# Mutating a minibinder against a bacterial hemerythrin-like protein

The target is a hemerythrin-like domain-containing protein from bacteria.

Target sequence: MSRFAWDDSISLNIAAIDDQHKALISWIDALYESVQKCEGEQVIGDVLQKLISYVVMHFNEEERLMLSFNYPVFTSHRQEHDYYVTKLKDLQERFRKGEEISGDTLDFMADWIVCHIKGTDQNFGRFLREIPKK

Starting binder sequence: SEEELREELKNIYYEIYMKKANAASAEYVKQLEELIEKGASEKKIERFRMRMMKGLNMIFEKYMDIMDFLN

Folding the sequences together gives this model.
Amino acid sequence: MSRFAWDDSISLNIAAIDDQHKALISWIDALYESVQKCEGEQVIGDVLQKLISYVVMHFNEEERLMLSFNYPVFTSHRQEHDYYVTKLKDLQERFRKGEEISGDTLDFMADWIVCHIKGTDQNFGRFLREIPKK
Amino acid sequence: SEEELREELKNIYYEIYMKKANAASAEYVKQLEELIEKGASEKKIERFRMRMMKGLNMIFEKYMDIMDFLN
Repeated sequence: MSRFAWDDSISLNIAAIDDQHKALISWIDALYESVQKCEGEQVIGDVLQKLISYVVMHFNEEERLMLSFNYPVFTSHRQEHDYYVTKLKDLQERFRKGEEISGDTLDFMADWIVCHIKGTDQNFGRFLREIPKK
Repeated sequence: SEEELREELKNIYYEIYMKKANAASAEYVKQLEELIEKGASEKKIERFRMRMMKGLNMIFEKYMDIMDFLN
């Protein structure tokens, strides 16, 4: 059984965003399995590269949707995106310097799942479902 | 009529929510950026972000309570 698994309660009912979240969860699970087998350093470079590519596309799409719906707490949500981008860049720099970062990367991705995807992204989903349109 | 008044109240509270949520979001980010500029620890920044999320959610929940009452 995967350590991190998609379930329908995570869905925002936005297919593109849900697909992107499914991809992130799959990558975290693969990293977790590799770390459990003491093979984390063999995969971490690939995971960081995927995350960097993913961040540009994913956060831009979320932000465009939030602006199109006039999401009133967009500013704080974008700041959270900036936090994750800053953390990813820090991890990438440490990796280039030869630091062992597989545990810290796993902690970052788990925090992303718990606090961002299951937390603040769900607030956007609730806004879309529960706030009546004018 | 009663229905017209109810719809007007819903619109008023919707706009109050939108303005309040937007203003709170911007103020929290300003305070967070000040903490970062002062070199606050990662733990202090994390605690502030949790308080920010809780405060914004409370604004949303208060609005939803009002809408439930008006429906």

Every structure and every change in binding described here is a computed prediction, not a measurement.

## Trial 1: F60->V

If we swap in the F60->V variant, does the binder hold the target any differently? Yes, its predicted hold is far weaker than that of the starting design, which remains the incumbent, or best design so far. F60, on the binder's second helix, rests against target R126, F127 and I131. With valine, no reliable bound arrangement emerges. The short side chain probably cannot cover the surface that the ring does.

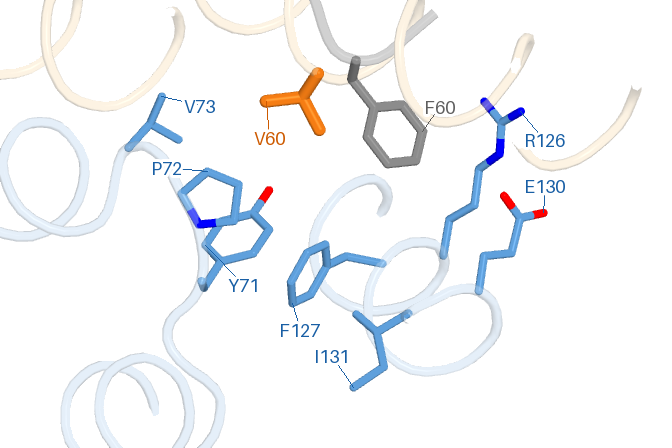
F60->V beside target residues including R126, F127 and I131, with the old side chain gray, the new one orange and target residues blue. Throughout, dashed lines are the polar contacts of just the one model drawn; the text counts only contacts that most of the models share.

## Trial 2: A21->W

Would A21->W be likely to compromise the binder's hold? Yes, severely, according to the prediction, and it is dropped. A21, on the binder's first helix, sits against target P72. The variant cannot be placed on the target with confidence, which suggests that a space suited to a methyl group has no room for tryptophan.

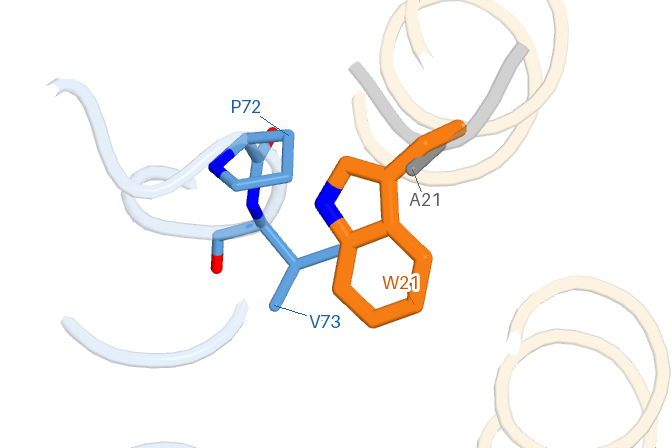
A21->W laid onto the earlier design's pose, beside target P72 and V73.

## Trial 3: M64->V

If M64->V were made, would binding suffer? No, it is predicted to improve, and this variant becomes the incumbent. Both side chains touch target E130 from the second helix, and binder F60 now reaches E130 too. The more compact valine may let the neighboring ring settle against the target.

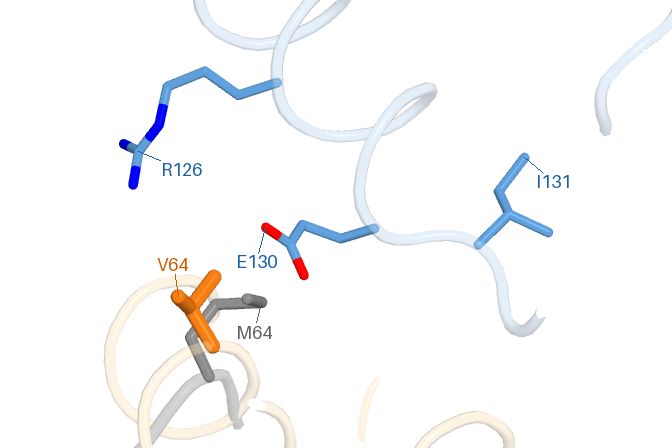
M64->V beside target R126, E130 and I131.

## Trial 4: E42->W and R49->Y

Would I regret ordering E42->W with R49->Y? Probably; modelled binding gets much worse, so the incumbent stays. On the second helix, E42 forms a salt bridge with target K87, and R49 leans on target Y83. The aromatic replacements remove both charges and leave no dependable pose. Losing the bridge may matter, but neither mutation can be blamed alone.

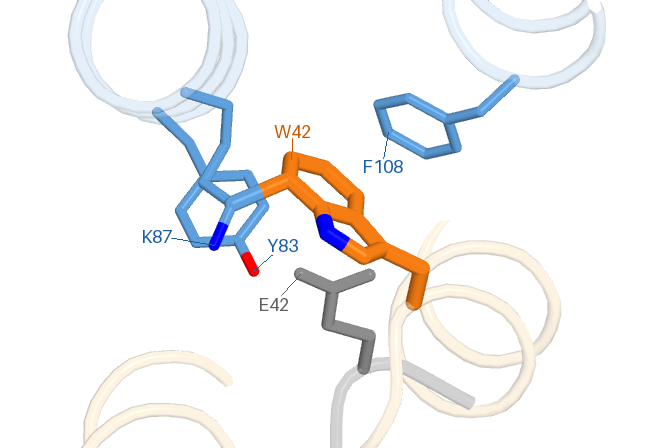
E42->W beside target Y83, K87 and F108.

## Trial 5: E42->D and V64->R

Do E42->D and V64->R cost us anything? Yes, a great deal of predicted binding, and both are discarded. The variant's placement is uncertain. Aspartate keeps the charge but may fall short of target K87, while arginine may be too long for valine's spot beside target E130, despite the complementary charge.

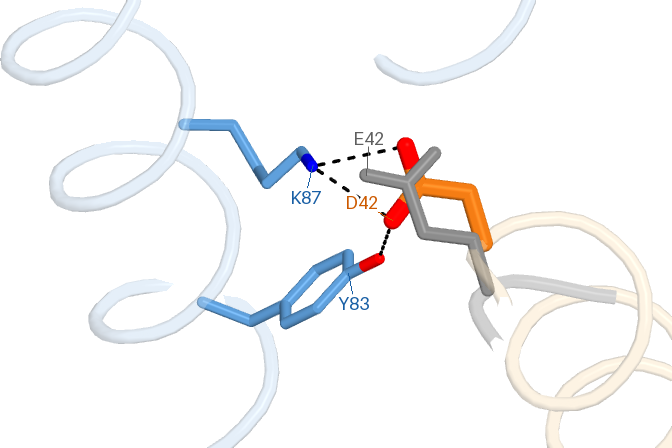
E42->D beside target Y83 and K87.

## Trial 6: N11->F and N22->R

What is your best estimate of how N11->F and N22->R affect binding? They strengthen it, by this prediction, and both join V64 in the incumbent. On the first helix, N11 only grazes target P132, whereas phenylalanine lies against P132 and K134, whose ring and hydrocarbon stem plausibly suit it. R22 still touches target P72 but gives up asparagine's hydrogen bond to its backbone. Binder Y14 also gains target F127. The two mutations' shares of the benefit are unknown.

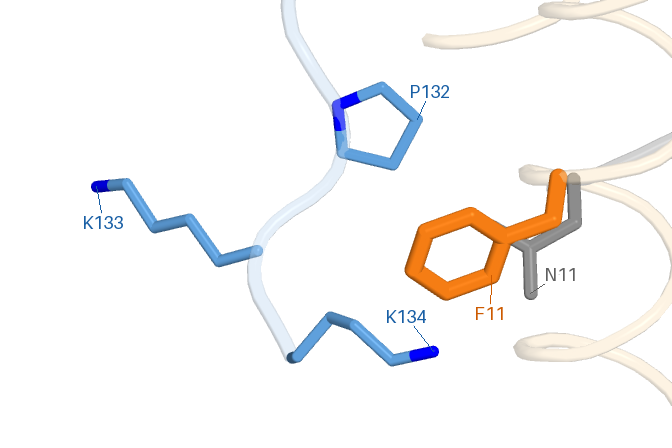
N11->F beside target P132, K133 and K134.

## Trial 7: V29->A and E46->F

If we swap in V29->A and E46->F, does the binder hold on any differently? Not really; the prediction is about the same, and the incumbent stands. Alanine keeps valine's contacts with target T75 and S76 but loses Q79. Binder position 46, previously without a steady partner, now reaches target C115. The loss and gain may cancel, or both may be minor.

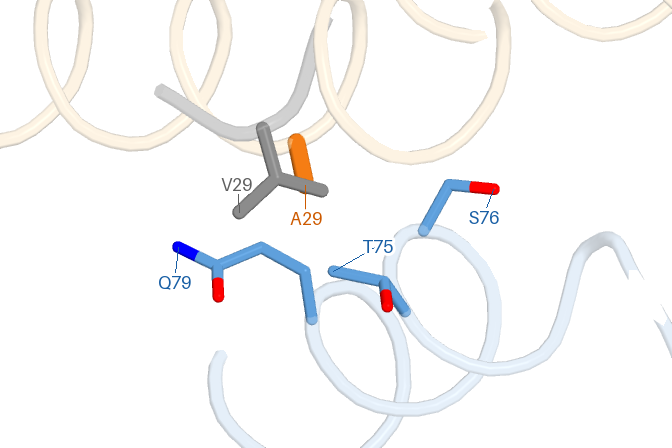
V29->A beside target T75, S76 and Q79.

## Trial 8: S25->Q and F60->I

Would S25->Q with F60->I compromise the hold? Yes, the computed loss is large, and neither is kept. S25 touches target V73 and hydrogen-bonds to S76; glutamine adds backbone bonds to target P72, F74 and T75. Meanwhile, position 60 leaves target R126, F127 and E130 for Y71 and N123, and binder Y17 loses target P72 and F127. Trial 1 makes the missing ring a suspect, though glutamine could contribute.

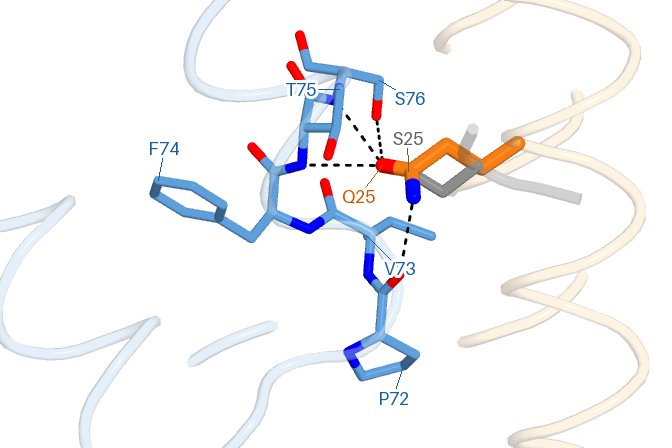
S25->Q beside the target stretch from P72 to S76.

## Trial 9: Y63->I

If Y63->I were made, would binding suffer? Yes, it is expected to suffer badly, so Y63 stays. This second-helix tyrosine lies against target E130 and hydrogen-bonds to its backbone. Isoleucine, shorter and without a hydroxyl, finds no lasting contact. Binder Y17 also loses target P72 and F127, and binder M18 loses target N70, suggesting that the tyrosine helps seat both helices.

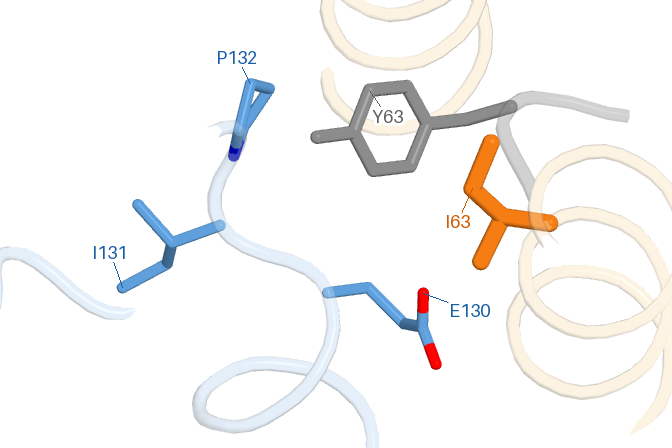
Y63->I beside target E130, I131 and P132.

## Trial 10: R22->K and E61->Q

Is R22->K with E61->Q an order I'd regret? Not really; predicted binding is essentially unchanged, and the incumbent remains. Lysine touches target P72 as arginine does. Glutamine gives up E61's salt bridge to target R126, while binder N57 gains a hydrogen bond to target N123. That bridge seems dispensable, at least in this combination.

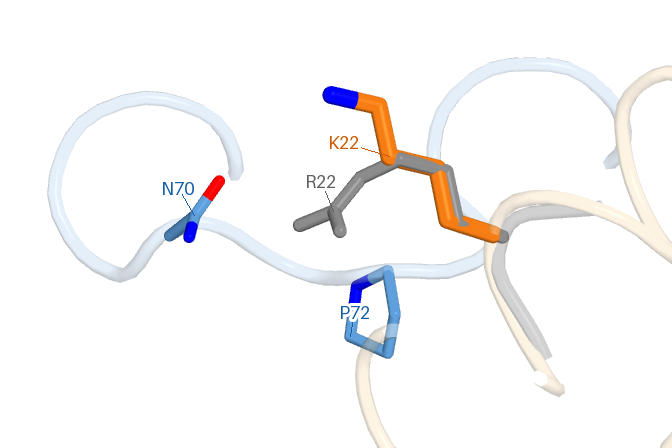
R22->K beside target N70 and P72.

## Trial 11: Y17->S and V64->L

Do Y17->S and V64->L cost us any binding? Yes, the model has it weakening, and the pair is set aside. Y17 covers target P72 and F127 from the first helix, and serine holds neither. Leucine extends position 64's reach from target E130 to R126 and R129. Losing the aromatic ring is a plausible cause, but the larger residue at 64 may also hurt.

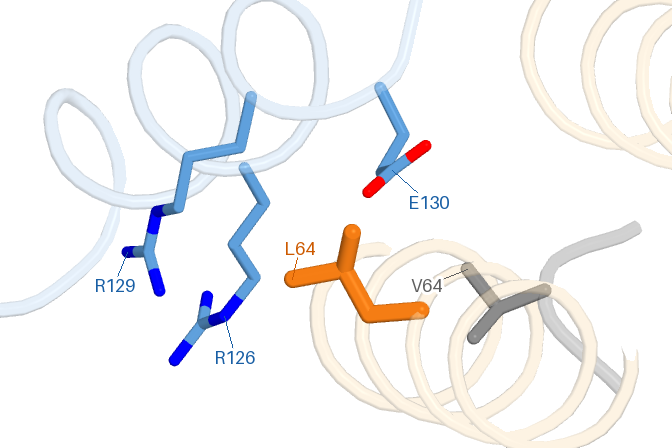
V64->L beside target R126, R129 and E130.

## Trial 12: A21->I

By your best estimate, does A21->I strengthen, weaken or preserve binding? It weakens predicted binding greatly, so alanine stays. Isoleucine keeps target P72 and adds V73, but binder Y17 comes away from target P72 and F127, and binder M18 from target N70. As with tryptophan, extra bulk here probably props the helix away from the target loop.

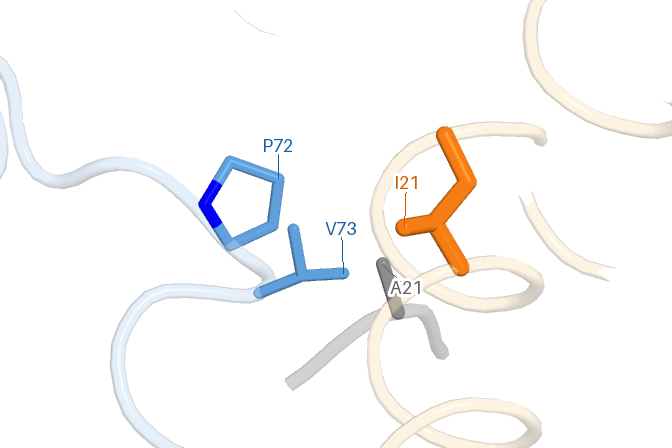
A21->I beside target P72 and V73.

## Trial 13: R22->W

If we swap in R22->W, does the grip change? Yes, it is predicted to loosen, and arginine is retained. Either side chain touches target P72, but with tryptophan, binder Y17 loses target P72 and F127, and binder M18 loses target N70. New contacts elsewhere, including binder F60 with target Y71, suggest a shift into a less favorable fit.

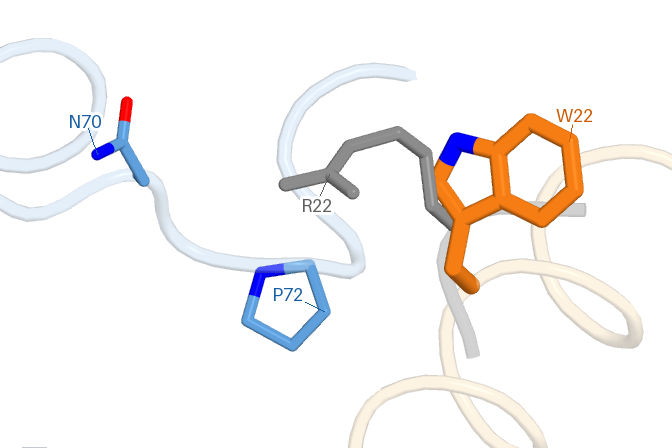
R22->W beside target N70 and P72.

## Trial 14: A21->S and M52->R

Would A21->S with M52->R compromise the hold? Unlikely; the computed hold stays about level, and the incumbent is unchanged. Serine, nearly as small as alanine, still fits against target P72. On the second helix, arginine keeps methionine's contact with target S76 and adds a hydrogen bond to Q79 and a salt bridge to E80. These polar links may do little more than replace interactions with water.

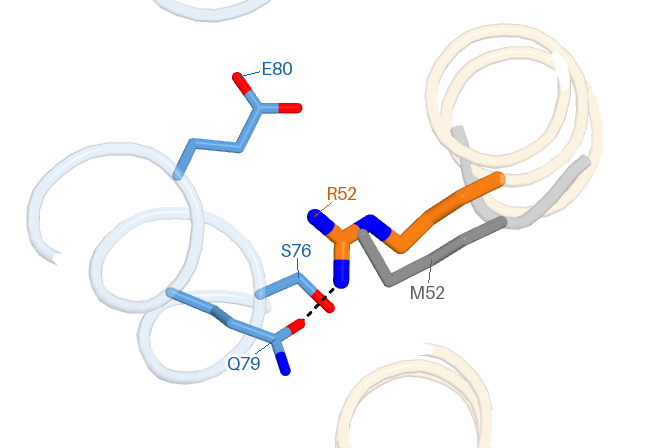
M52->R beside target S76, Q79 and E80.

## Trial 15: F60->Y

If F60->Y were made, would binding suffer? Yes, predicted binding falls sharply, and phenylalanine stays. Tyrosine keeps target R126 and hydrogen-bonds to its backbone, but loses F127 and E130. Binder F11 also parts from target P132 and K134. Accommodating the hydroxyl may pull the ring out of its nonpolar seat.

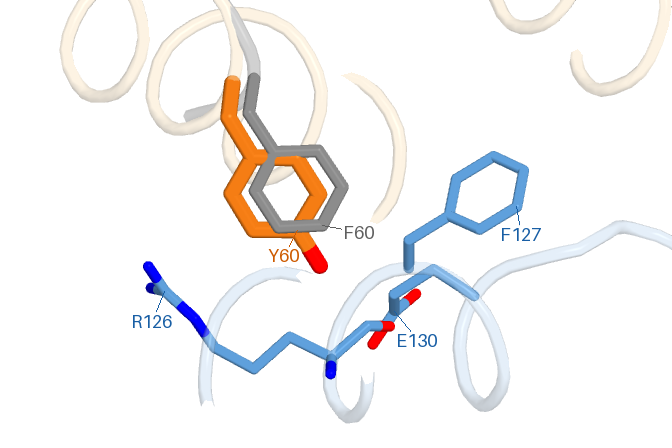
F60->Y beside target R126, F127 and E130.

## Trial 16: R22->K and L32->F

Would I regret ordering R22->K with L32->F? Not really; expected binding is much the same, and neither is carried forward. Lysine again preserves the contact with target P72. Further along the first helix, phenylalanine retains leucine's contact with target Q79 and adds Y83. There appears to be room for a ring here, without a clear reward.

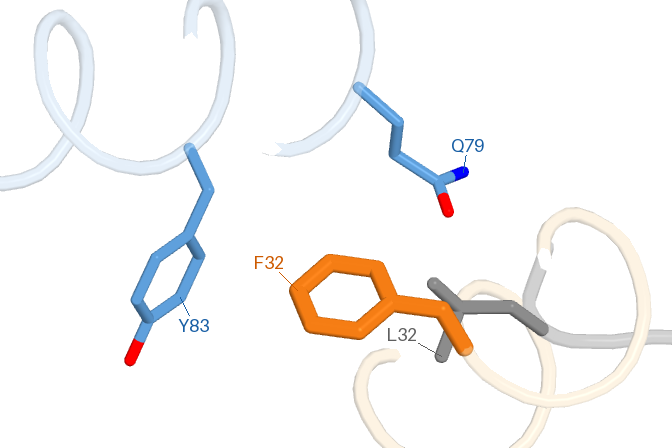
L32->F beside target Q79 and Y83.

## Trial 17: R22->V

Does R22->V cost us anything? Yes, computed binding declines, so the incumbent stands. Valine still meets target P72, but binder Y17 loses target P72 and F127, and binder Y14 loses target I131. Taken with the lysine and tryptophan results, this suggests that position 22 prefers a long, flexible, positively charged side chain.

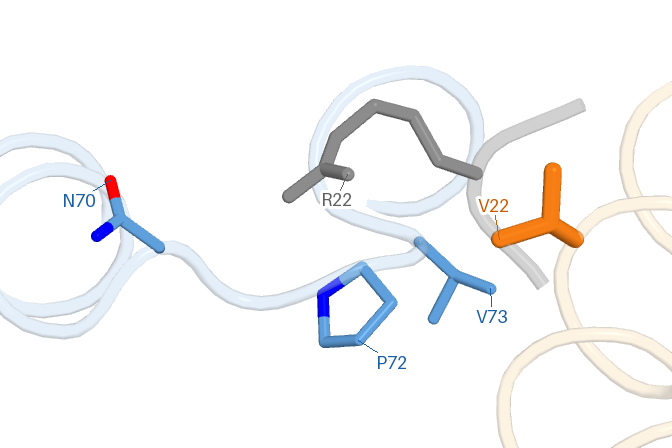
R22->V beside target N70, P72 and V73.

## Trial 18: V64->Y

Could you estimate whether V64->Y strengthens, weakens or preserves binding? It weakens it by a wide margin in the prediction, and valine is kept. Tyrosine retains target E130, adds R126 and hydrogen-bonds to the backbone of N123 and F127. Yet binder Y17 and M18 again lose contacts around the target's P72 loop. The large ring seems to gain local contacts at the expense of the overall fit.

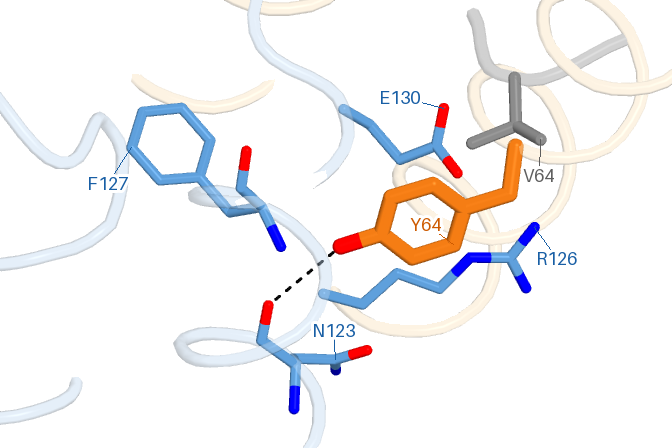
V64->Y beside target N123, R126, F127 and E130.

## Trial 19: Y14->H

If we swap in Y14->H, does the binder hold on any differently? Yes, its modelled hold is weaker, and tyrosine stays. From the first helix, both side chains touch target F127, I131 and P132, so the contacts do not explain the loss. The smaller, more polar histidine may simply match this hydrophobic patch less well.

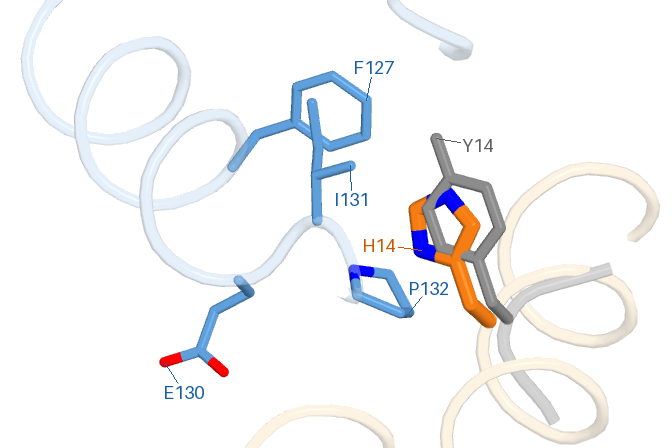
Y14->H beside target F127, E130, I131 and P132.

## What does this target want from a binder?

The best design carries M64->V, N11->F and N22->R. It is predicted to bind far better than the start, with a confidently modelled interface.

Final binder sequence: SEEELREELKFIYYEIYMKKARAASAEYVKQLEELIEKGASEKKIERFRMRMMKGLNMIFEKYVDIMDFLN

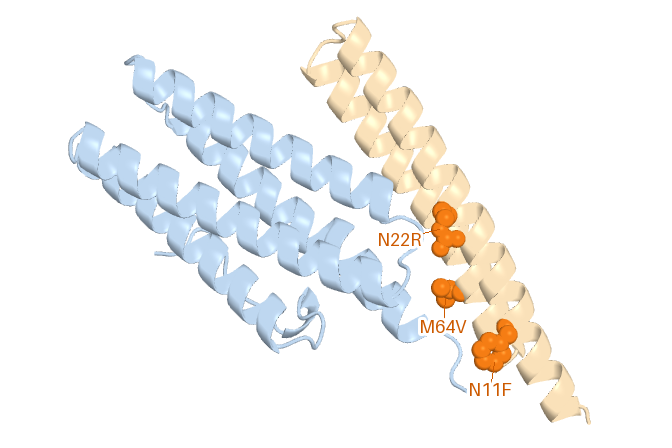
The final complex, with the target pale blue, the binder pale orange and side chains that differ from the start as orange spheres.

The predictions favor aromatic cover for the target's R126 to K134 stretch and nearby P72. On the binder, that means phenylalanine at 60, where even tyrosine fares badly, and tyrosine at 14 and 63. Binder Y17 also looks important, since predicted binding falls whenever it is seen to leave target P72 and F127. Binder F11 is favored too, though its evidence is shared with R22.

Around those rings, the predictions favor a tiny residue at binder position 21, compact valine at 64, and arginine or perhaps lysine at 22. The best design also retains S25's hydrogen bonds to target S76 and E42's salt bridge to target K87, neither tested alone. Binder positions 29, 32, 46, 52 and 61 appear more tolerant, judging from paired mutations.

The changes to avoid are bulk at binder positions 21 and 64, tryptophan or valine at 22, and new hydrogen bonds that come at the cost of the aromatic fit.